Scientist: The target is archaemetzincin from unclassified Candidatus Bathyarchaeota.

Target sequence: MIVSVVPVGKVEESILKCVGEALSSAFPRTSYTILGEEVPIPRRAYNPFRRQYRAGLILTRILEVAEALGVDRALGVLDVDIYAPRMNFIFGEAQCPGRAALISLYRLRPEFYGFPRDMRLLKERAVKEAIHEIGHTLGLGHCSNPKCVMAFSLHIGMTDRKHPKFCEACRLEVEKRIREVP

Starting minibinder: MSELEEILLQALVNSLDQGIYVYYEEVESIERDGDDYTVKATVYAVQDGEKKKLEVERTFEYTN

Structure prediction before any mutation:
């Protein structure tokens, strides 16, 4: 499986590399590339009342990038605040199953919550959300094990408590689903 | 957590004011009465740059 890590807007290279390396480690027979050009955030995705971007409209753009590159998956990495319908915010979104996923660093940053800047913690959080969303592209749903990376994260505390690893059941499902990737 | 619990907790967090940024929660109870679910939780958040502990109780209607 080939995953393109796609910067959508300005994103620090070290985070893109950390996410890509974690994806190649978490998923069997998986390699990554980093798109060398940033993809502009679609202006039509911005909601000025919420001061947030509609994730579904960005996800459509990321799917177009995956198709143009001919990769199995594209993971968009953003640094703007995103939402989905009926939700105040989200950390990421994915097709389930599909080829496109995204994560946003905006609410993963410790400073968003009034804590000091911490690049290590930001990277750990980004890795967990990236693995989670790519897991959805393979067709995995949420896991009831709160330590599994596929566990639902309502808020950042749930992200911090889960591991950047699949539980045994989800790991076996990932191995099955990856064999089905052309 | 179950899919119903995910929906109810998301509704709870969504019911909070825009400037309340949750980083931890403790669910105390989820009580069912017909199609109504009352969620009682302690929510730990940042509001106006300060850490807050909020006791929250909300009732939501949910049907399959």
């Amino acid at each position: 499986m080939i995953v393109s890590v796609v910067p959508v807007g300005k994103v620090e290279e070290s985070i893109l590399k950390c996410v890509g390396e974690a994806l190649s480690s978490a998923f069997p027979r998986t390699s990554y590339t980093i798109l060398g050009e940033e993809v502009p955030i679609p202006r039509r995705a911005y909601n000025p009342f919420r001061r947030q971007y509609r994730a579904g409209l960005i996800l459509t753009r990321i799917l177009e990038v995956a198709e143009a590159l001919g990769v199995d998956r594209a993971l968009g990495v953003l640094d703007v605040d995103i939402y989905a319908p009926r939700m105040n915010f989200i950390f990421g979104e994915a097709q389930c199953p599909g080829r496109a996923a995204l994560i946003s660093l905006y609410r993963l940053r410790p400073e968003f919550y009034g804590f000091p800047r911490d690049m290590r913690l930001l990277k750990e959080r980004a890795v967990k959300e990236a693995i989670h969303e790519i897991g959805h592209t393979l067709g995995l749903g949420h896991c009831s094990n709160p330590k599994c990376v596929m566990a639902f994260s309502l808020h950042i505390g749930m992200t911090d408590r889960k591991h950047p690893k699949f539980c045994e059941a989800c790991r076996l499902e990932v191995e099955k689903r990856i064999r089905e990737v052309p | 957590m179950s899919e119903l619990e995910e929906i109810l907790l998301q509704a709870l967090v969504n019911s909070l004011d825009q400037g309340i940024y949750v980083y931890y929660e403790e669910v105390e109870s989820i009580e069912r009465d017909g199609d109504d679910y009352t969620v009682k939780a302690t929510v730990y958040a940042v509001q106006d740059g300060e850490k807050k502990k909020l006791e929250v109780e909300r009732t939501f209607e949910y049907t399959n």

All structures and binding effects here are computed, and would need experiments to confirm them.

What does N14K do to the binder?

Colleague: It gives a predicted loss. N14, in the binder's first helix, hydrogen-bonds to the backbone of target R86. With lysine, the binder cannot be placed reliably, perhaps because a long, charged side chain substitutes poorly for a short amide. The starting design remains the parent.

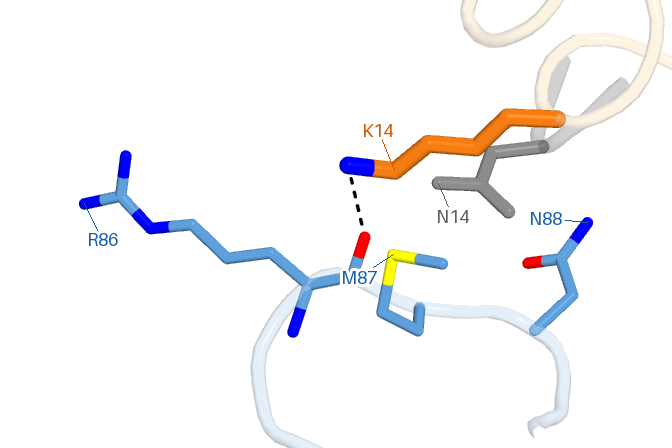
N14K beside target R86, M87 and N88, with the old side chain gray, the new one orange and target residues blue. Here and below, any dashes link polar atoms that lie close in one sampled model; the text follows the consensus of the predictions, so the two can differ.

Scientist: What about Q10V, in the same helix?

Colleague: That is predicted to be advantageous, and becomes the parent. Valine keeps glutamine's contacts with target M87 and L154 and adds F152. A nonpolar side chain probably suits this greasy patch, even though binder E25 loses its salt bridge to target R161.

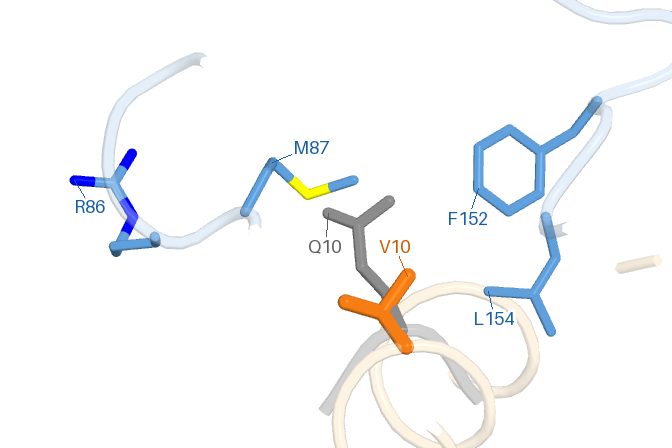
Q10V with target R86, M87, F152 and L154.

Scientist: And K51R, in the third strand?

Colleague: A predicted loss. Either side chain rests against target F115. Binder V46 loses contact with that ring while E25 gains target M158, so the contacts offer no clear explanation.

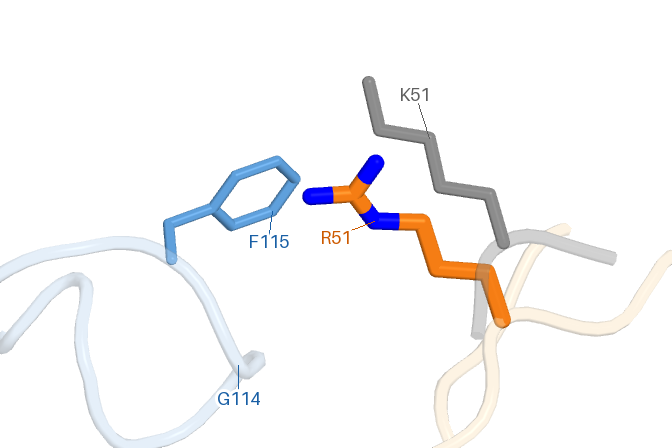
K51R near target G114 and F115.

Scientist: How does M1L/N14S fare?

Colleague: It is predicted to be damaging. At the binder's N-terminus, methionine only grazes target S144, F152 and M158, whereas leucine makes a backbone hydrogen bond with S144. Serine, however, mostly gives up asparagine's contact with target N88. Either change could be responsible.

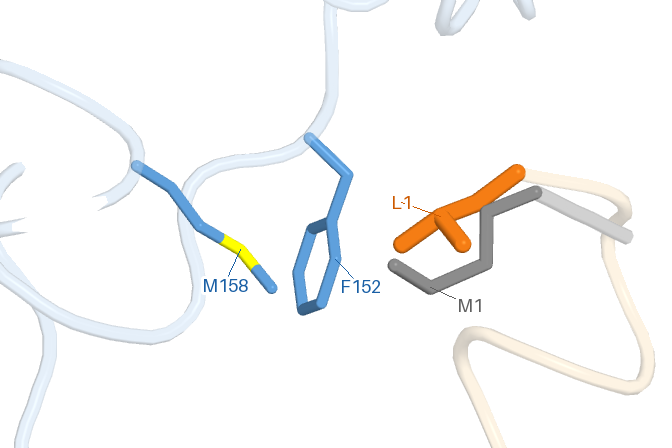
M1L near target F152 and M158.

Scientist: What happens with E6D/N14T?

Colleague: A large predicted loss, with no dependable binding arrangement. In the parent's helix, E6 hydrogen-bonds to target H142 and touches F152, while N14 meets target N88. Aspartate may be too short, and branched threonine may fit poorly, but their effects aren't separated.

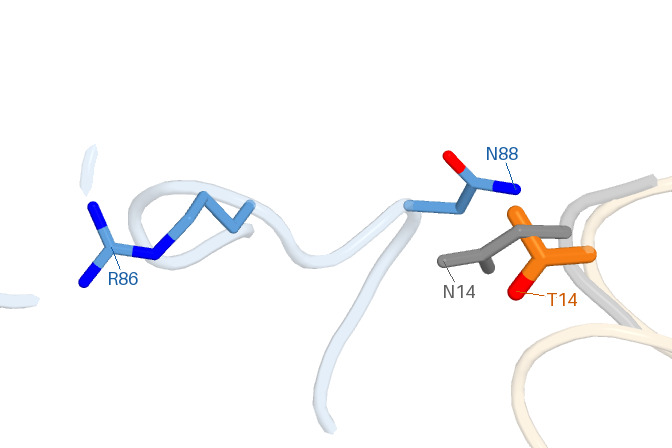
N14T with target R86 and N88.

Scientist: And V46F/K51V?

Colleague: This variant brings a large predicted gain and becomes the parent. In the binder's second strand, F46 touches target Y113 and F115 as valine did, plausibly offering those aromatic rings more surface. V51 gives up lysine's contact with F115, and binder Y23 shifts its backbone bonding from target H155 and G157 to R161. The credit belongs to the pair.

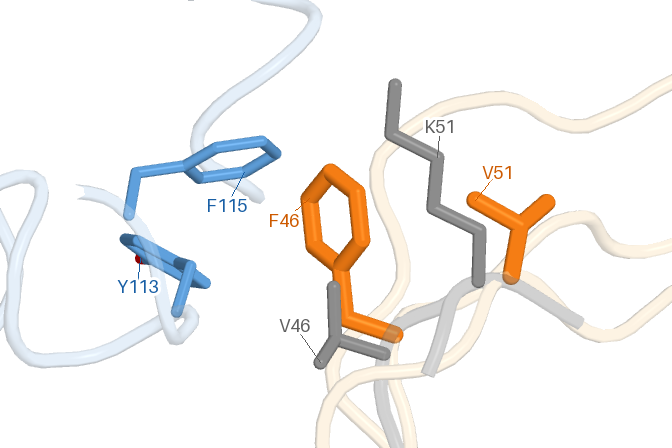
V46F/K51V beside target Y113 and F115.

Scientist: What about N14S/Y23W?

Colleague: It is predicted to be very damaging. In this parent, N14 hydrogen-bonds to the backbones of target R86 and N88, whereas serine merely brushes N88. In the first strand, W23 trades a backbone bond to target R161 for one to G157, and binder F46 slips from target F115 to G114. Losing asparagine's bonds may matter, though tryptophan's bulk could too.

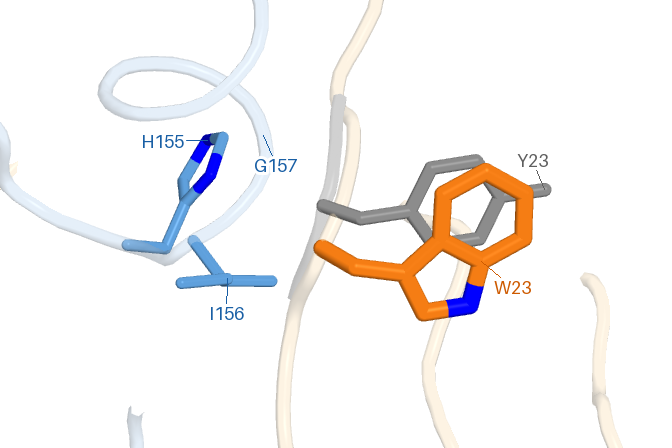
Y23W with target H155, I156 and G157.

Scientist: How does E25M/L54I do?

Colleague: It yields a predicted gain and is carried forward. In the first strand, glutamate's hydrogen bond to target H155 gives way to one from methionine's backbone. Binder position 54, in the third strand, has no consistent target contact either way. Elsewhere, binder M1, L9 and V13 gain contacts with target M158, L154 and F89, respectively, while V10 loses L154, and Y23 and Y24 lose R161. Nonpolar packing may improve overall, but neither change is isolated.

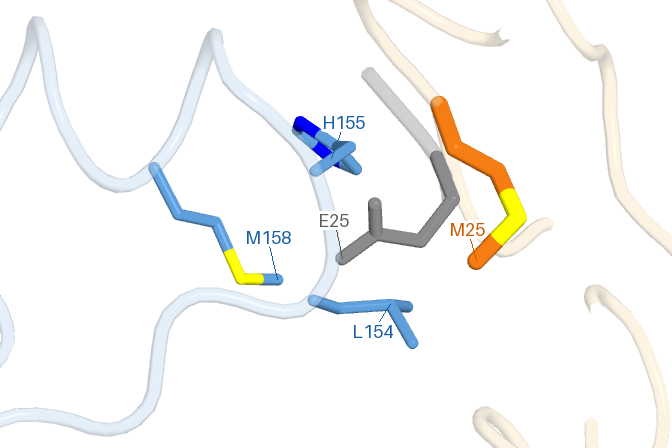
E25M near target L154, H155 and M158.

Scientist: And N14Q/Y23F?

Colleague: The predicted loss is large. Glutamine still bonds with target N88 but loses the R86 backbone. Phenylalanine keeps tyrosine's contacts with target Y113, F115 and G157, but not its backbone bond to H155. Even conservative changes may disturb hydrogen-bond geometry.

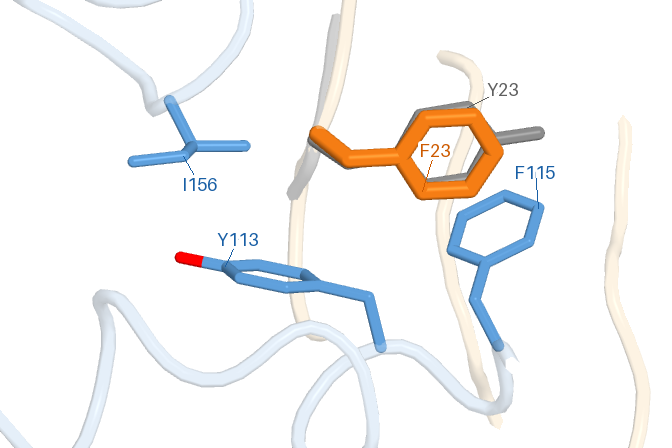
Y23F with target Y113, F115 and I156.

Scientist: What does V10Q/F46V do?

Colleague: Restoring both starting residues is predicted to be strongly damaging. Q10 touches target L154 instead of F152, V46 keeps target Y113 but loses G114, and binder Y23 loses target F115. This fits the earlier gains involving these positions.

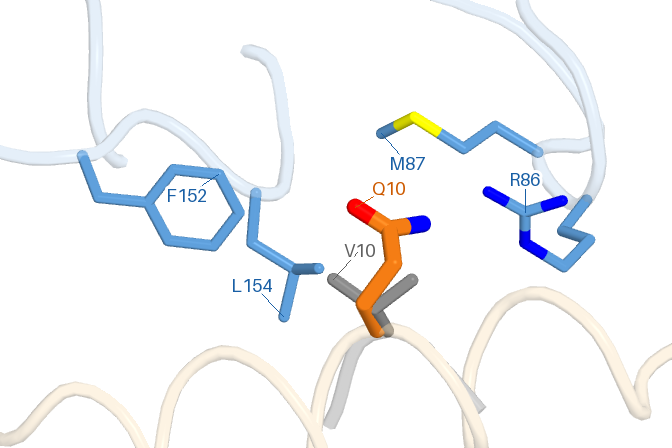
V10Q with target R86, M87, F152 and L154.

Scientist: What about N14A/M25R?

Colleague: A large predicted loss, and the binder's placement becomes uncertain. Alanine cannot make asparagine's side-chain hydrogen bonds, and arginine introduces positive charge where the parent's backbone meets target H155. Either might contribute.

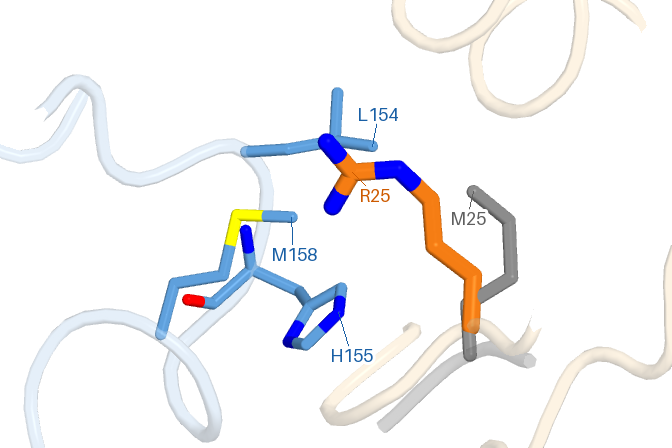
M25R overlaid on the parent's pose, near target L154, H155 and M158.

Scientist: And F46Q?

Colleague: It is predicted to be damaging. Glutamine still touches target Y113 and adds a hydrogen bond to the F112 backbone, but loses G114. As a lone change, it suggests that phenylalanine's broad nonpolar face is worth more here than that bond.

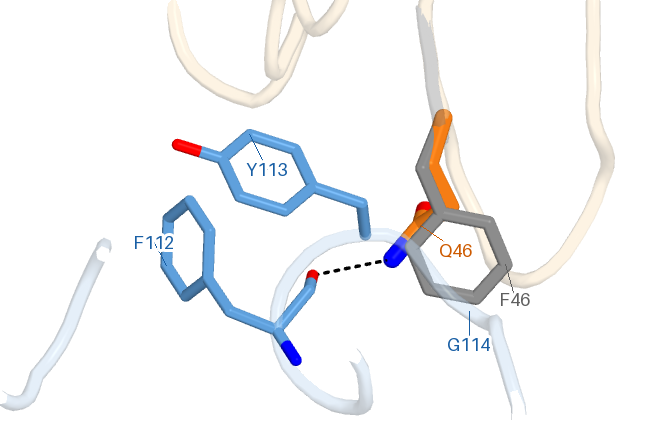
F46Q beside target F112, Y113 and G114.

Scientist: How does Y24S/F46M fare?

Colleague: This variant shows a predicted loss. In the first strand, serine exchanges tyrosine's contact with target H155 for a hydrogen bond to R161. Methionine retains target Y113 and G114. Removing either aromatic ring could loosen the fit.

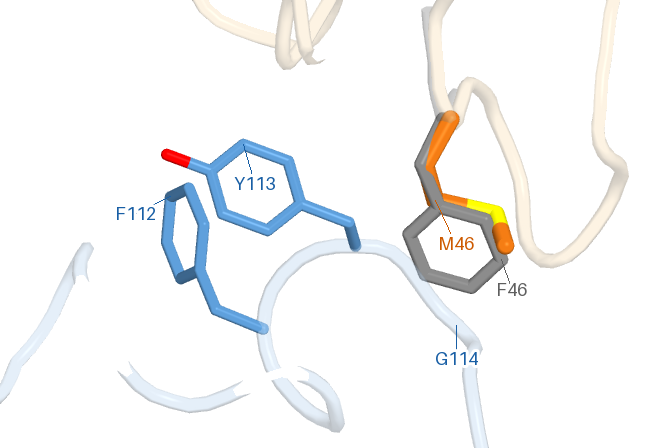
F46M beside target F112, Y113 and G114.

Scientist: What happens with V22E?

Colleague: It is predicted to be severely damaging. V22, in the binder's first strand, lies against target H155, and with glutamate no reliable complex emerges. The cost of burying a charge is a plausible reason.

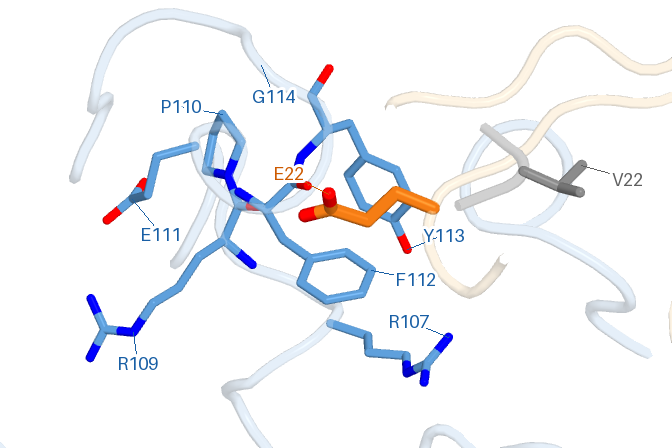
V22E overlaid on the parent's pose, with target R107 and R109 through G114.

Scientist: And N14L/F46H?

Colleague: That gives a large predicted loss. Leucine touches target M87 and N88 without asparagine's hydrogen bonds, and binder V13 loses target F89. Histidine keeps target Y113 and G114 but is more polar than phenylalanine. Both changes may cost something.

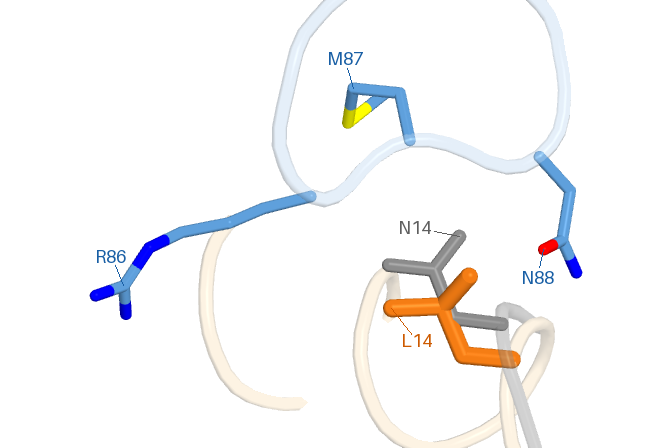
N14L with target R86, M87 and N88.

Scientist: Which design comes out best overall?

Colleague: The one carrying Q10V/E25M/V46F/K51V/L54I, a large predicted gain over the start, with a confidently modelled interface.

Its sequence is: MSELEEILLVALVNSLDQGIYVYYMEVESIERDGDDYTVKATVYAFQDGEVKKIEVERTFEYTN

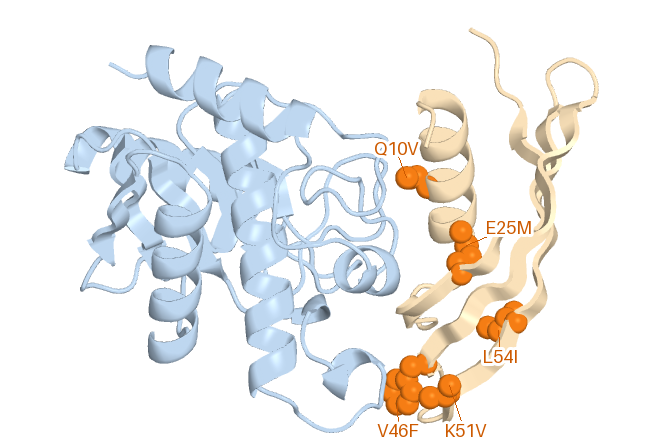
The final complex, with the target pale blue, the binder pale orange and side chains that differ from the start as orange spheres.

Scientist: What does this target want from a binder?

Colleague: Along the binder's helix, the predictions favor nonpolar L9, V10 and V13 against target M87, F89, F152 and L154. Polar residues flank them, with E6 bonding to target H142 and N14 to target R86 and N88. Every variant replacing N14 fares worse, although only lysine is tested alone.

On the strands, they favor nonpolar V22 against target H155 and aromatic F46 against target Y113 and G114. The binder's Y21, Y23 and Y24 add further ring contacts, while the backbones of Y23 and M25 bond to target H155, and Y23 also to G157. Support for M25, V51 and I54 comes only from paired changes.

The predictions argue against lysine at binder position 14, glutamate at 22, and trading nonpolar surface at 10 or 46 for a polar side chain, even one that adds a hydrogen bond.